# Designing an antibody against ribonuclease VapC

The target is the bacterial ribonuclease VapC: MIYLDTSAIVPYYVPEKLSDVVEQLLQKQEDKPIISQLVEVELFSALSRRVRMGEVSQNDARRITELFENHLNESLYRLVLLENQHYRLARDWISKFDLPLRTLDALHLAVCSINNFSLVTADDKLAQSATILGIDILLLTSNLNFS

The starting antibody Fv, numbered sequentially along each chain: VH: QVQLVQSGAEVKKPGASVKVSCKASGYIFRRFDFSWVRQAPGQGLEWMGVIDNRGKPEYAQKLQGRVTMTTDTSTSTAYMELRSLRSDDTAVYYCARSLIGILYVWGQGTTVTVSS VL: DIQMTQSPSSLSASVGDRVTITCRASEDIDSDLSWYQQKPGKAPKLLIYAASRLYTGVPSRFSGSGSGTDFTLTISSLQPEDFATYYCQQRLTLQTFGQGTKLEIK

All structures and binding outcomes here come from computed predictions, not measurements.

## The heavy loops and light CDR-L3

Trial 1. What happens with heavy R30Y in CDR-H1 and heavy R97G in CDR-H3?

Prediction: Computed binding goes down sharply, and both mutations are dropped. In the starting design, heavy R30 rests against target L76 and heavy R97 forms a salt bridge with target E23. Glycine cannot keep that bridge, but the variant has no reliable pose and the two effects cannot be separated.

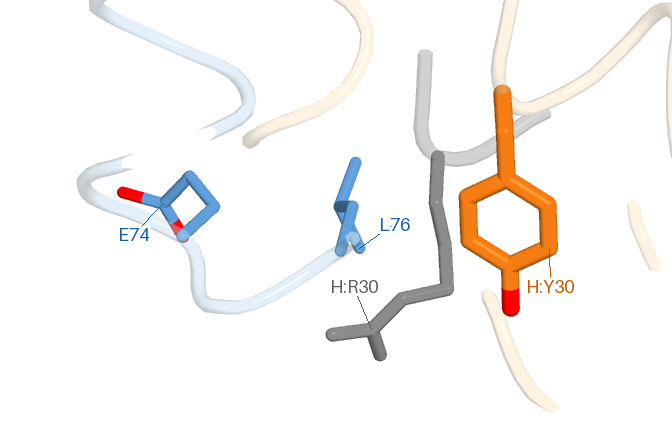
Heavy R30Y laid onto the earlier pose near target E74 and L76, with the old side chain gray, the new one orange and target residues blue. These views use one predicted model apiece and draw its polar contacts as dashes; the text counts only contacts that most of the models share.

Trial 2. How does heavy I100Y in CDR-H3 fare alongside light R91P in CDR-L3?

Prediction: The pair is predicted to impair binding greatly and is discarded. Heavy I100 originally nestles against target D60, R63 and I64, while light R91 pairs with the charge of target D60. Tyrosine may crowd this helix, and proline removes the charge, though no dependable model shows either effect.

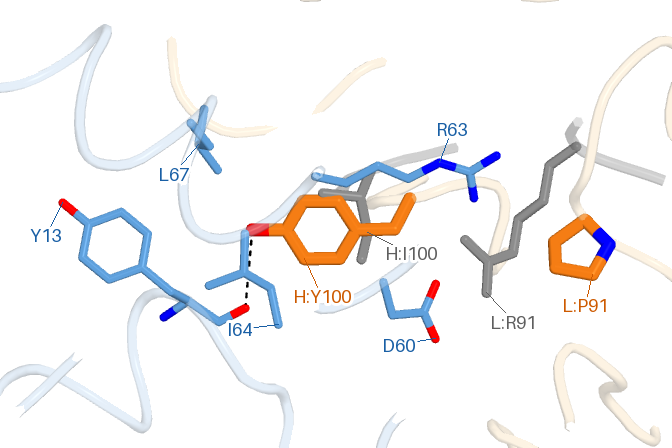
Heavy I100Y and light R91P with target Y13, D60, R63, I64 and L67.

Trial 3. What does heavy R97N do alone?

Prediction: Predicted affinity decreases steeply, so arginine stays. The variant cannot be placed with confidence. Asparagine is polar but short and neutral, which suggests that pairing with target E23 takes arginine's reach, its charge or both.

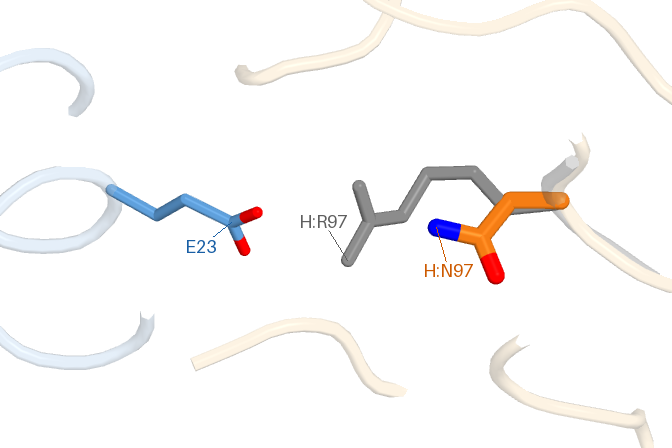
Heavy R97N laid onto the earlier pose beside target E23.

Trial 4. What follows from light R91G?

Prediction: The variant is predicted to bind far more weakly and is set aside. No trustworthy pose emerges. Although light R91 lies near the like charge of target R63, its salt bridge to target D60 probably outweighs that repulsion. Glycine may also loosen the loop.

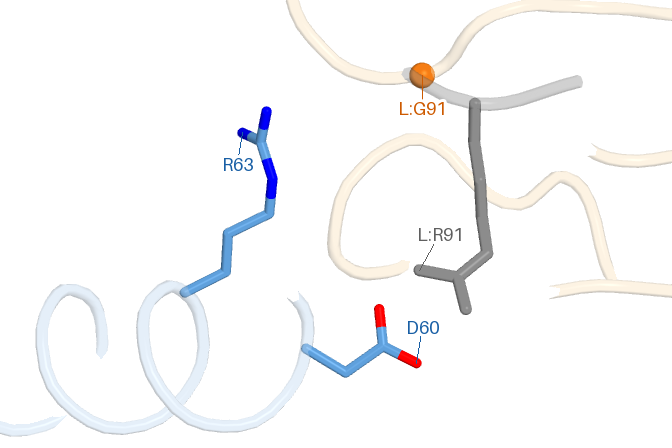
Light R91G with target D60 and R63.

Trial 5. What if heavy F32R in CDR-H1 accompanies light R91V?

Prediction: Computed binding goes far down, and neither mutation is kept. The pair removes the heavy-chain ring lying against target Y12 and the light-chain charge facing target D60, and any new contacts are uncertain. Given trial 4, losing light R91 could be explanation enough.

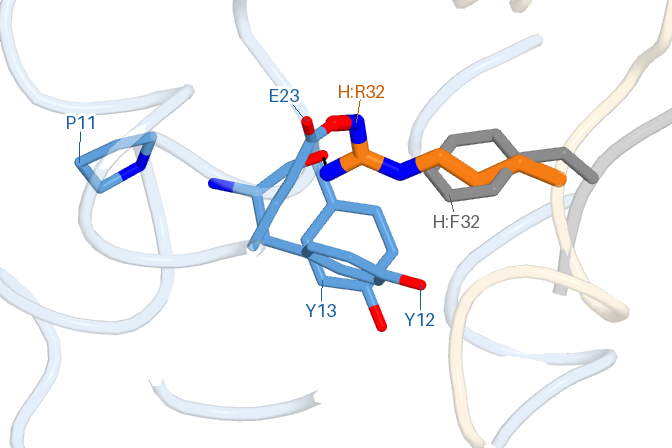
Heavy F32R with target P11, Y12, Y13 and E23.

Trial 6. How does the design respond to heavy F32I?

Prediction: Predicted affinity is about unchanged, so the start remains the best design so far. Isoleucine only grazes target Y12, where phenylalanine sat snugly. Elsewhere, heavy N53 loses its hydrogen bond to target N70, while heavy Y27 trades target Q27 for target P33 and the backbone of target L76. The gains and losses may cancel.

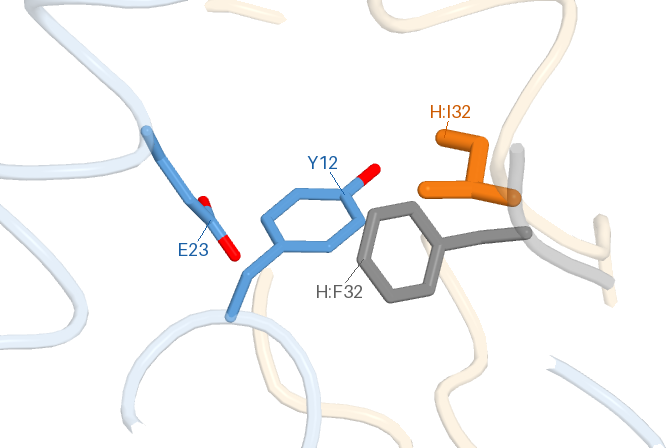
Heavy F32I with target Y12 and E23.

Trial 7. What is the effect of heavy R97Y?

Prediction: It is predicted to diminish binding severely and is rejected. The pose is unresolved, but tyrosine cannot form a salt bridge with target E23. With small, polar and aromatic replacements all faring poorly, positive charge is the likely requirement.

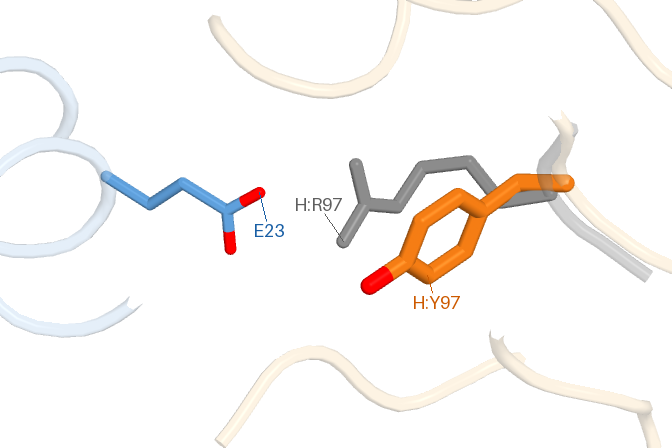
Heavy R97Y beside target E23.

## CDR-H1 and the surrounding loops

Trial 8. What comes of heavy R31A in CDR-H1 with heavy L99I in CDR-H3?

Prediction: Computed binding holds about level, and the pair is not adopted. Heavy A31 keeps contact with target Y12 and a backbone hydrogen bond to target H71, but loses arginine's hold on target L76. Heavy I99 still meets target Y13 and L67, while heavy I102 takes over at target P15. Arginine appears dispensable at heavy position 31.

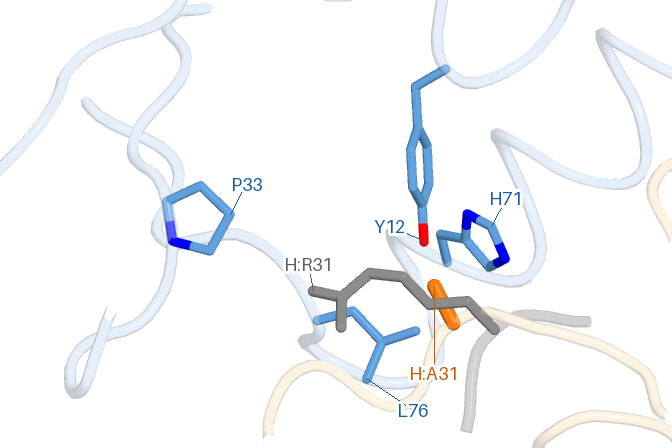
Heavy R31A with target Y12, P33, H71 and L76.

Trial 9. What if heavy R31F is combined with light R53K in CDR-L2?

Prediction: The pair is predicted to improve binding and becomes the best design so far. Heavy F31 still lies against target Y12, H71 and L76 and adds target P33 and Y77, giving up a hydrogen bond to the backbone of target L76. Light K53 stays against target E55 but loses the bond to its backbone. A ring plausibly suits the largely nonpolar patch around heavy position 31, although neither mutation is tested alone.

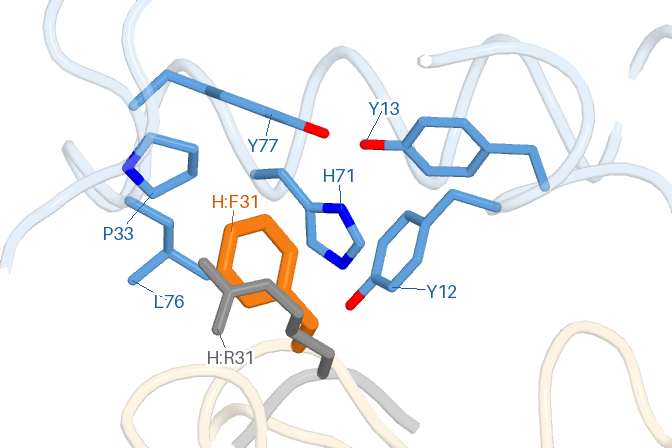
Heavy R31F with target Y12, P33, H71, L76 and Y77.

Trial 10. How does heavy R54Y in CDR-H2 fare?

Prediction: Predicted affinity decreases, and arginine is retained. Both side chains touch target N70 and E74, and tyrosine even adds a hydrogen bond to the former. A positive charge near the acidic target E74 may be worth more than that bond, though no salt bridge is modelled there.

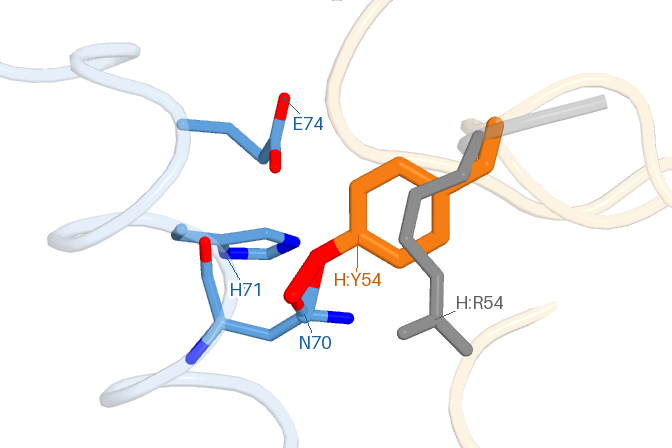
Heavy R54Y with target N70, H71 and E74.

Trial 11. What results from heavy Y27I in CDR-H1 and light D32K in CDR-L1?

Prediction: The variant is predicted to bind much more weakly and is dropped. Heavy Y27 spans target K32, P33 and L76, hydrogen bonding to the backbone of the last, and light D32 forms a salt bridge with target R63. Isoleucine lacks the ring and hydroxyl, and lysine reverses the charge. Either could be responsible, and there is no credible pose to consult.

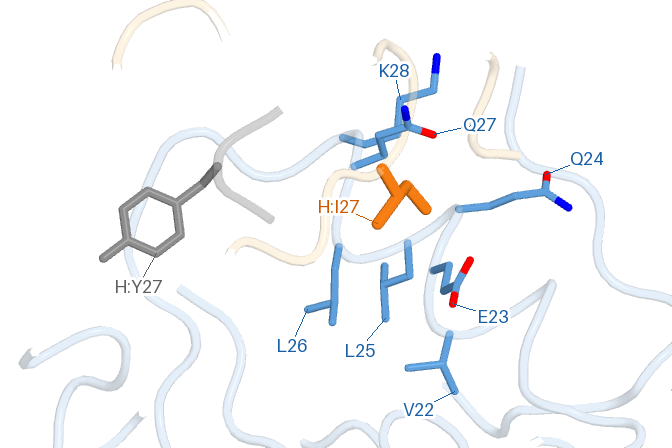
Heavy Y27I laid onto the earlier pose near target V22 through K28.

Trial 12. What do heavy F31H and light D30M, in CDR-L1, do together?

Prediction: Computed binding goes down, so neither is carried forward. Heavy H31 gains a hydrogen bond to target Y12 but no longer reaches target P33. Light position 30 only brushes target N59 before and after. The smaller, more polar ring is thus the likelier cause, though the light mutation also removes a charge.

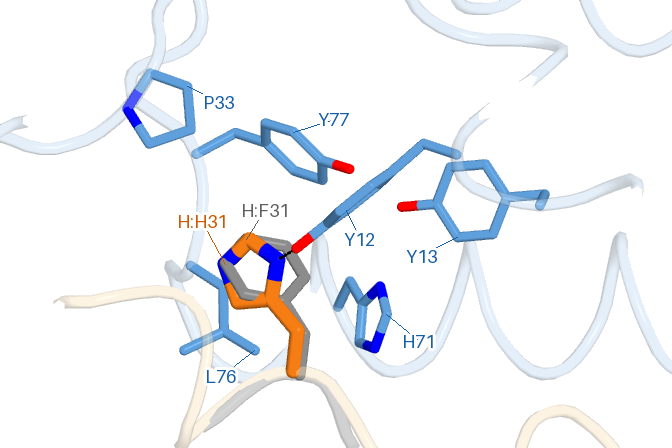
Heavy F31H with target Y12, P33, H71, L76 and Y77.

## The target helices around Y12, E23 and D60

Trial 13. What happens when heavy I28L in CDR-H1 joins light R91Y?

Prediction: The pair is predicted to impair binding and is not kept. Heavy L28 retains target L26 and Q27 and adds target Y12 and E23. Light Y91 makes a backbone hydrogen bond to target R63 but forfeits the salt bridge with target D60. The extra packing apparently cannot repay that loss.

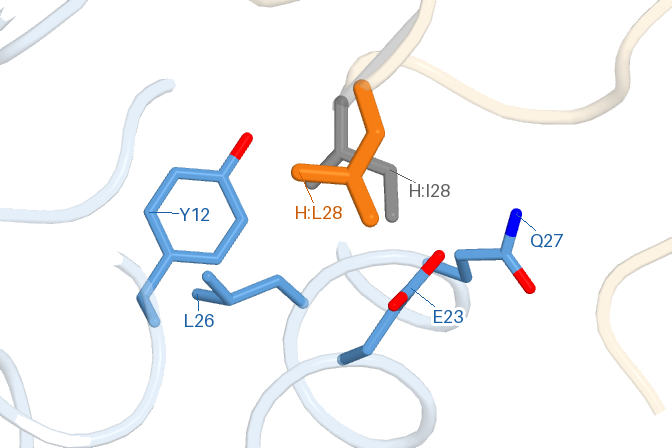
Heavy I28L with target Y12, E23, L26 and Q27.

Trial 14. How do heavy I100E and the framework mutation light Y49F fare?

Prediction: Predicted affinity decreases greatly, and both are discarded. The complex cannot be modelled confidently. Glutamate would bring a negative charge to where heavy I100 meets the acidic target D60 and nonpolar target I64. Light F49 lacks the hydroxyl that bonds to the backbone of target P15. Both changes may contribute.

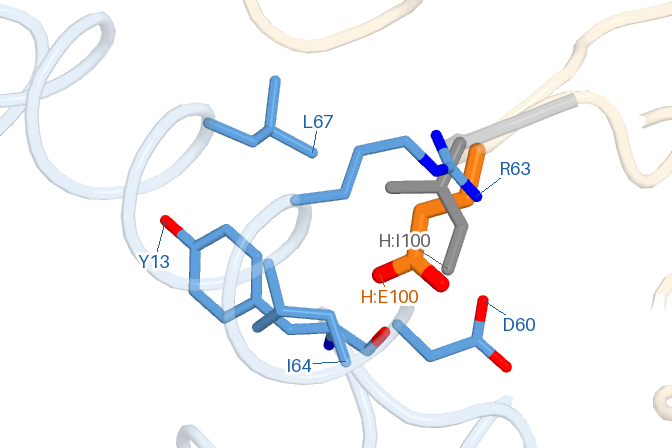
Heavy I100E with target Y13, D60, R63, I64 and L67.

Trial 15. What about heavy I28G with light T56S in CDR-L2?

Prediction: Computed binding is essentially the same, and the best design so far stands. Heavy G28 gives up target L26 and Q27 and merely skims target Y12. Light position 56 has only glancing contact with target E16 and K17 in either form. The side chain at heavy position 28 seems to contribute little.

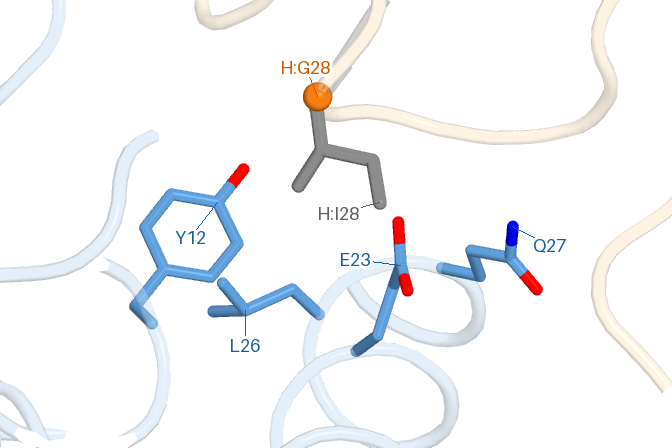
Heavy I28G with target Y12, E23, L26 and Q27.

Trial 16. What is the effect of heavy F32H?

Prediction: The variant is predicted to bind more tightly and becomes the best design so far. Histidine keeps a ring against target Y12 and adds a hydrogen bond to it. Heavy R97 now also touches and hydrogen bonds to that tyrosine. Meanwhile, heavy L99 exchanges target L67 for target P15, and heavy Y27 loses its bond to the backbone of target L76. Since isoleucine makes little difference here, the gain probably comes from the polar contacts around target Y12.

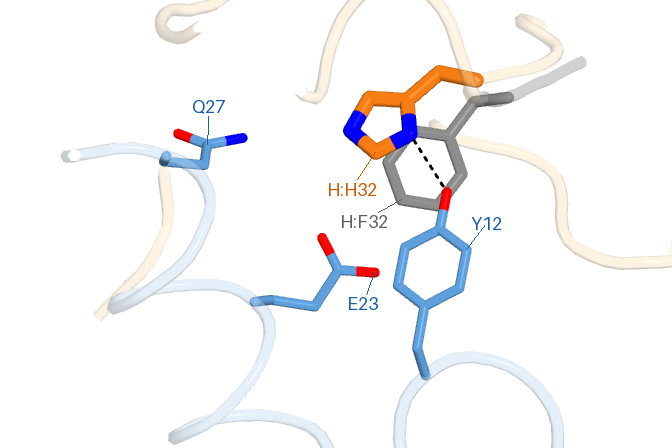
Heavy F32H with target Y12, E23 and Q27.

Trial 17. With heavy H32 in place, what do heavy I28L and light R91Y do?

Prediction: They are predicted to diminish binding sharply and are dropped. Heavy L28 adds contact with target E23. Light Y91 leans on target R63 and replaces the salt bridge to target D60 with a hydrogen bond, which seems a poor substitute. Heavy Y27 regains its bond to target L76 but loses target Q29, E30 and D31, perhaps explaining a larger fall than in trial 13.

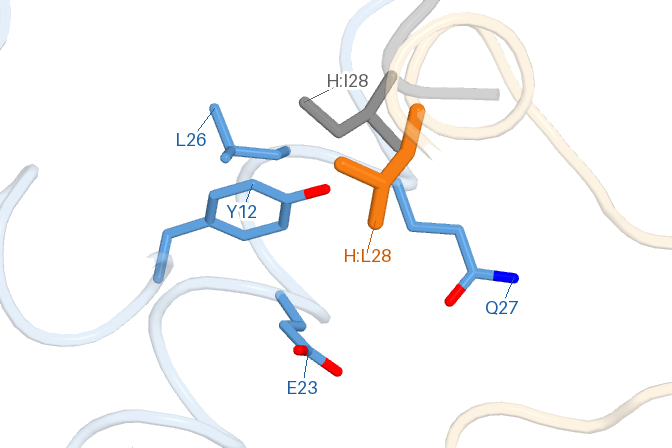
Heavy I28L with target Y12, E23, L26 and Q27.

## The whole interface

The best design overall comes from trial 16 and carries heavy R31F, heavy F32H and light R53K: VH: QVQLVQSGAEVKKPGASVKVSCKASGYIFRFHDFSWVRQAPGQGLEWMGVIDNRGKPEYAQKLQGRVTMTTDTSTSTAYMELRSLRSDDTAVYYCARSLIGILYVWGQGTTVTVSS VL: DIQMTQSPSSLSASVGDRVTITCRASEDIDSDLSWYQQKPGKAPKLLIYAASKLYTGVPSRFSGSGSGTDFTLTISSLQPEDFATYYCQQRLTLQTFGQGTKLEIK

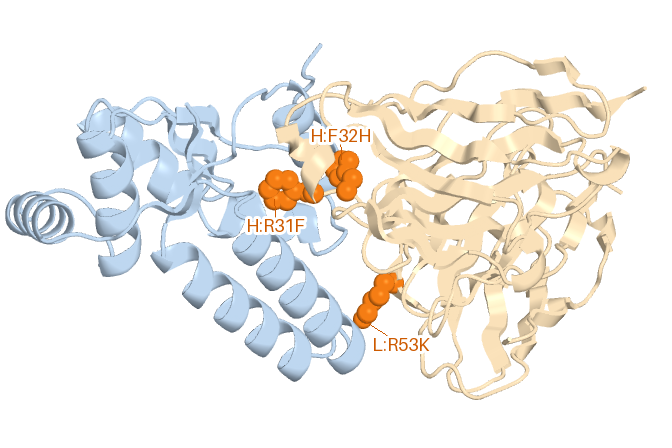
The final complex, with the target pale blue, the binder pale orange and the side chains changed by heavy R31F, heavy F32H and light R53K as orange spheres.

This design is predicted to bind far more tightly than the start, with moderate confidence in its modelled interface.

The predictions favor arginine at heavy 97, facing target E23, and at light 91, facing target D60. They also favor a nonpolar ring at heavy 31, against target Y12, P33, H71, L76 and Y77, although its benefit is not separated from that of light K53. At heavy 32 they prefer histidine, a ring that can hydrogen bond to target Y12, and at heavy 54 arginine over tyrosine.

On the weaker evidence of paired mutations, they favor keeping aliphatic heavy I100, aromatic heavy Y27, acidic light D32 and the hydroxyl of light Y49, while bulk at heavy 28 seems optional. Above all, they argue against exchanging heavy R97 or light R91 for a neutral residue, even one that offers a new hydrogen bond.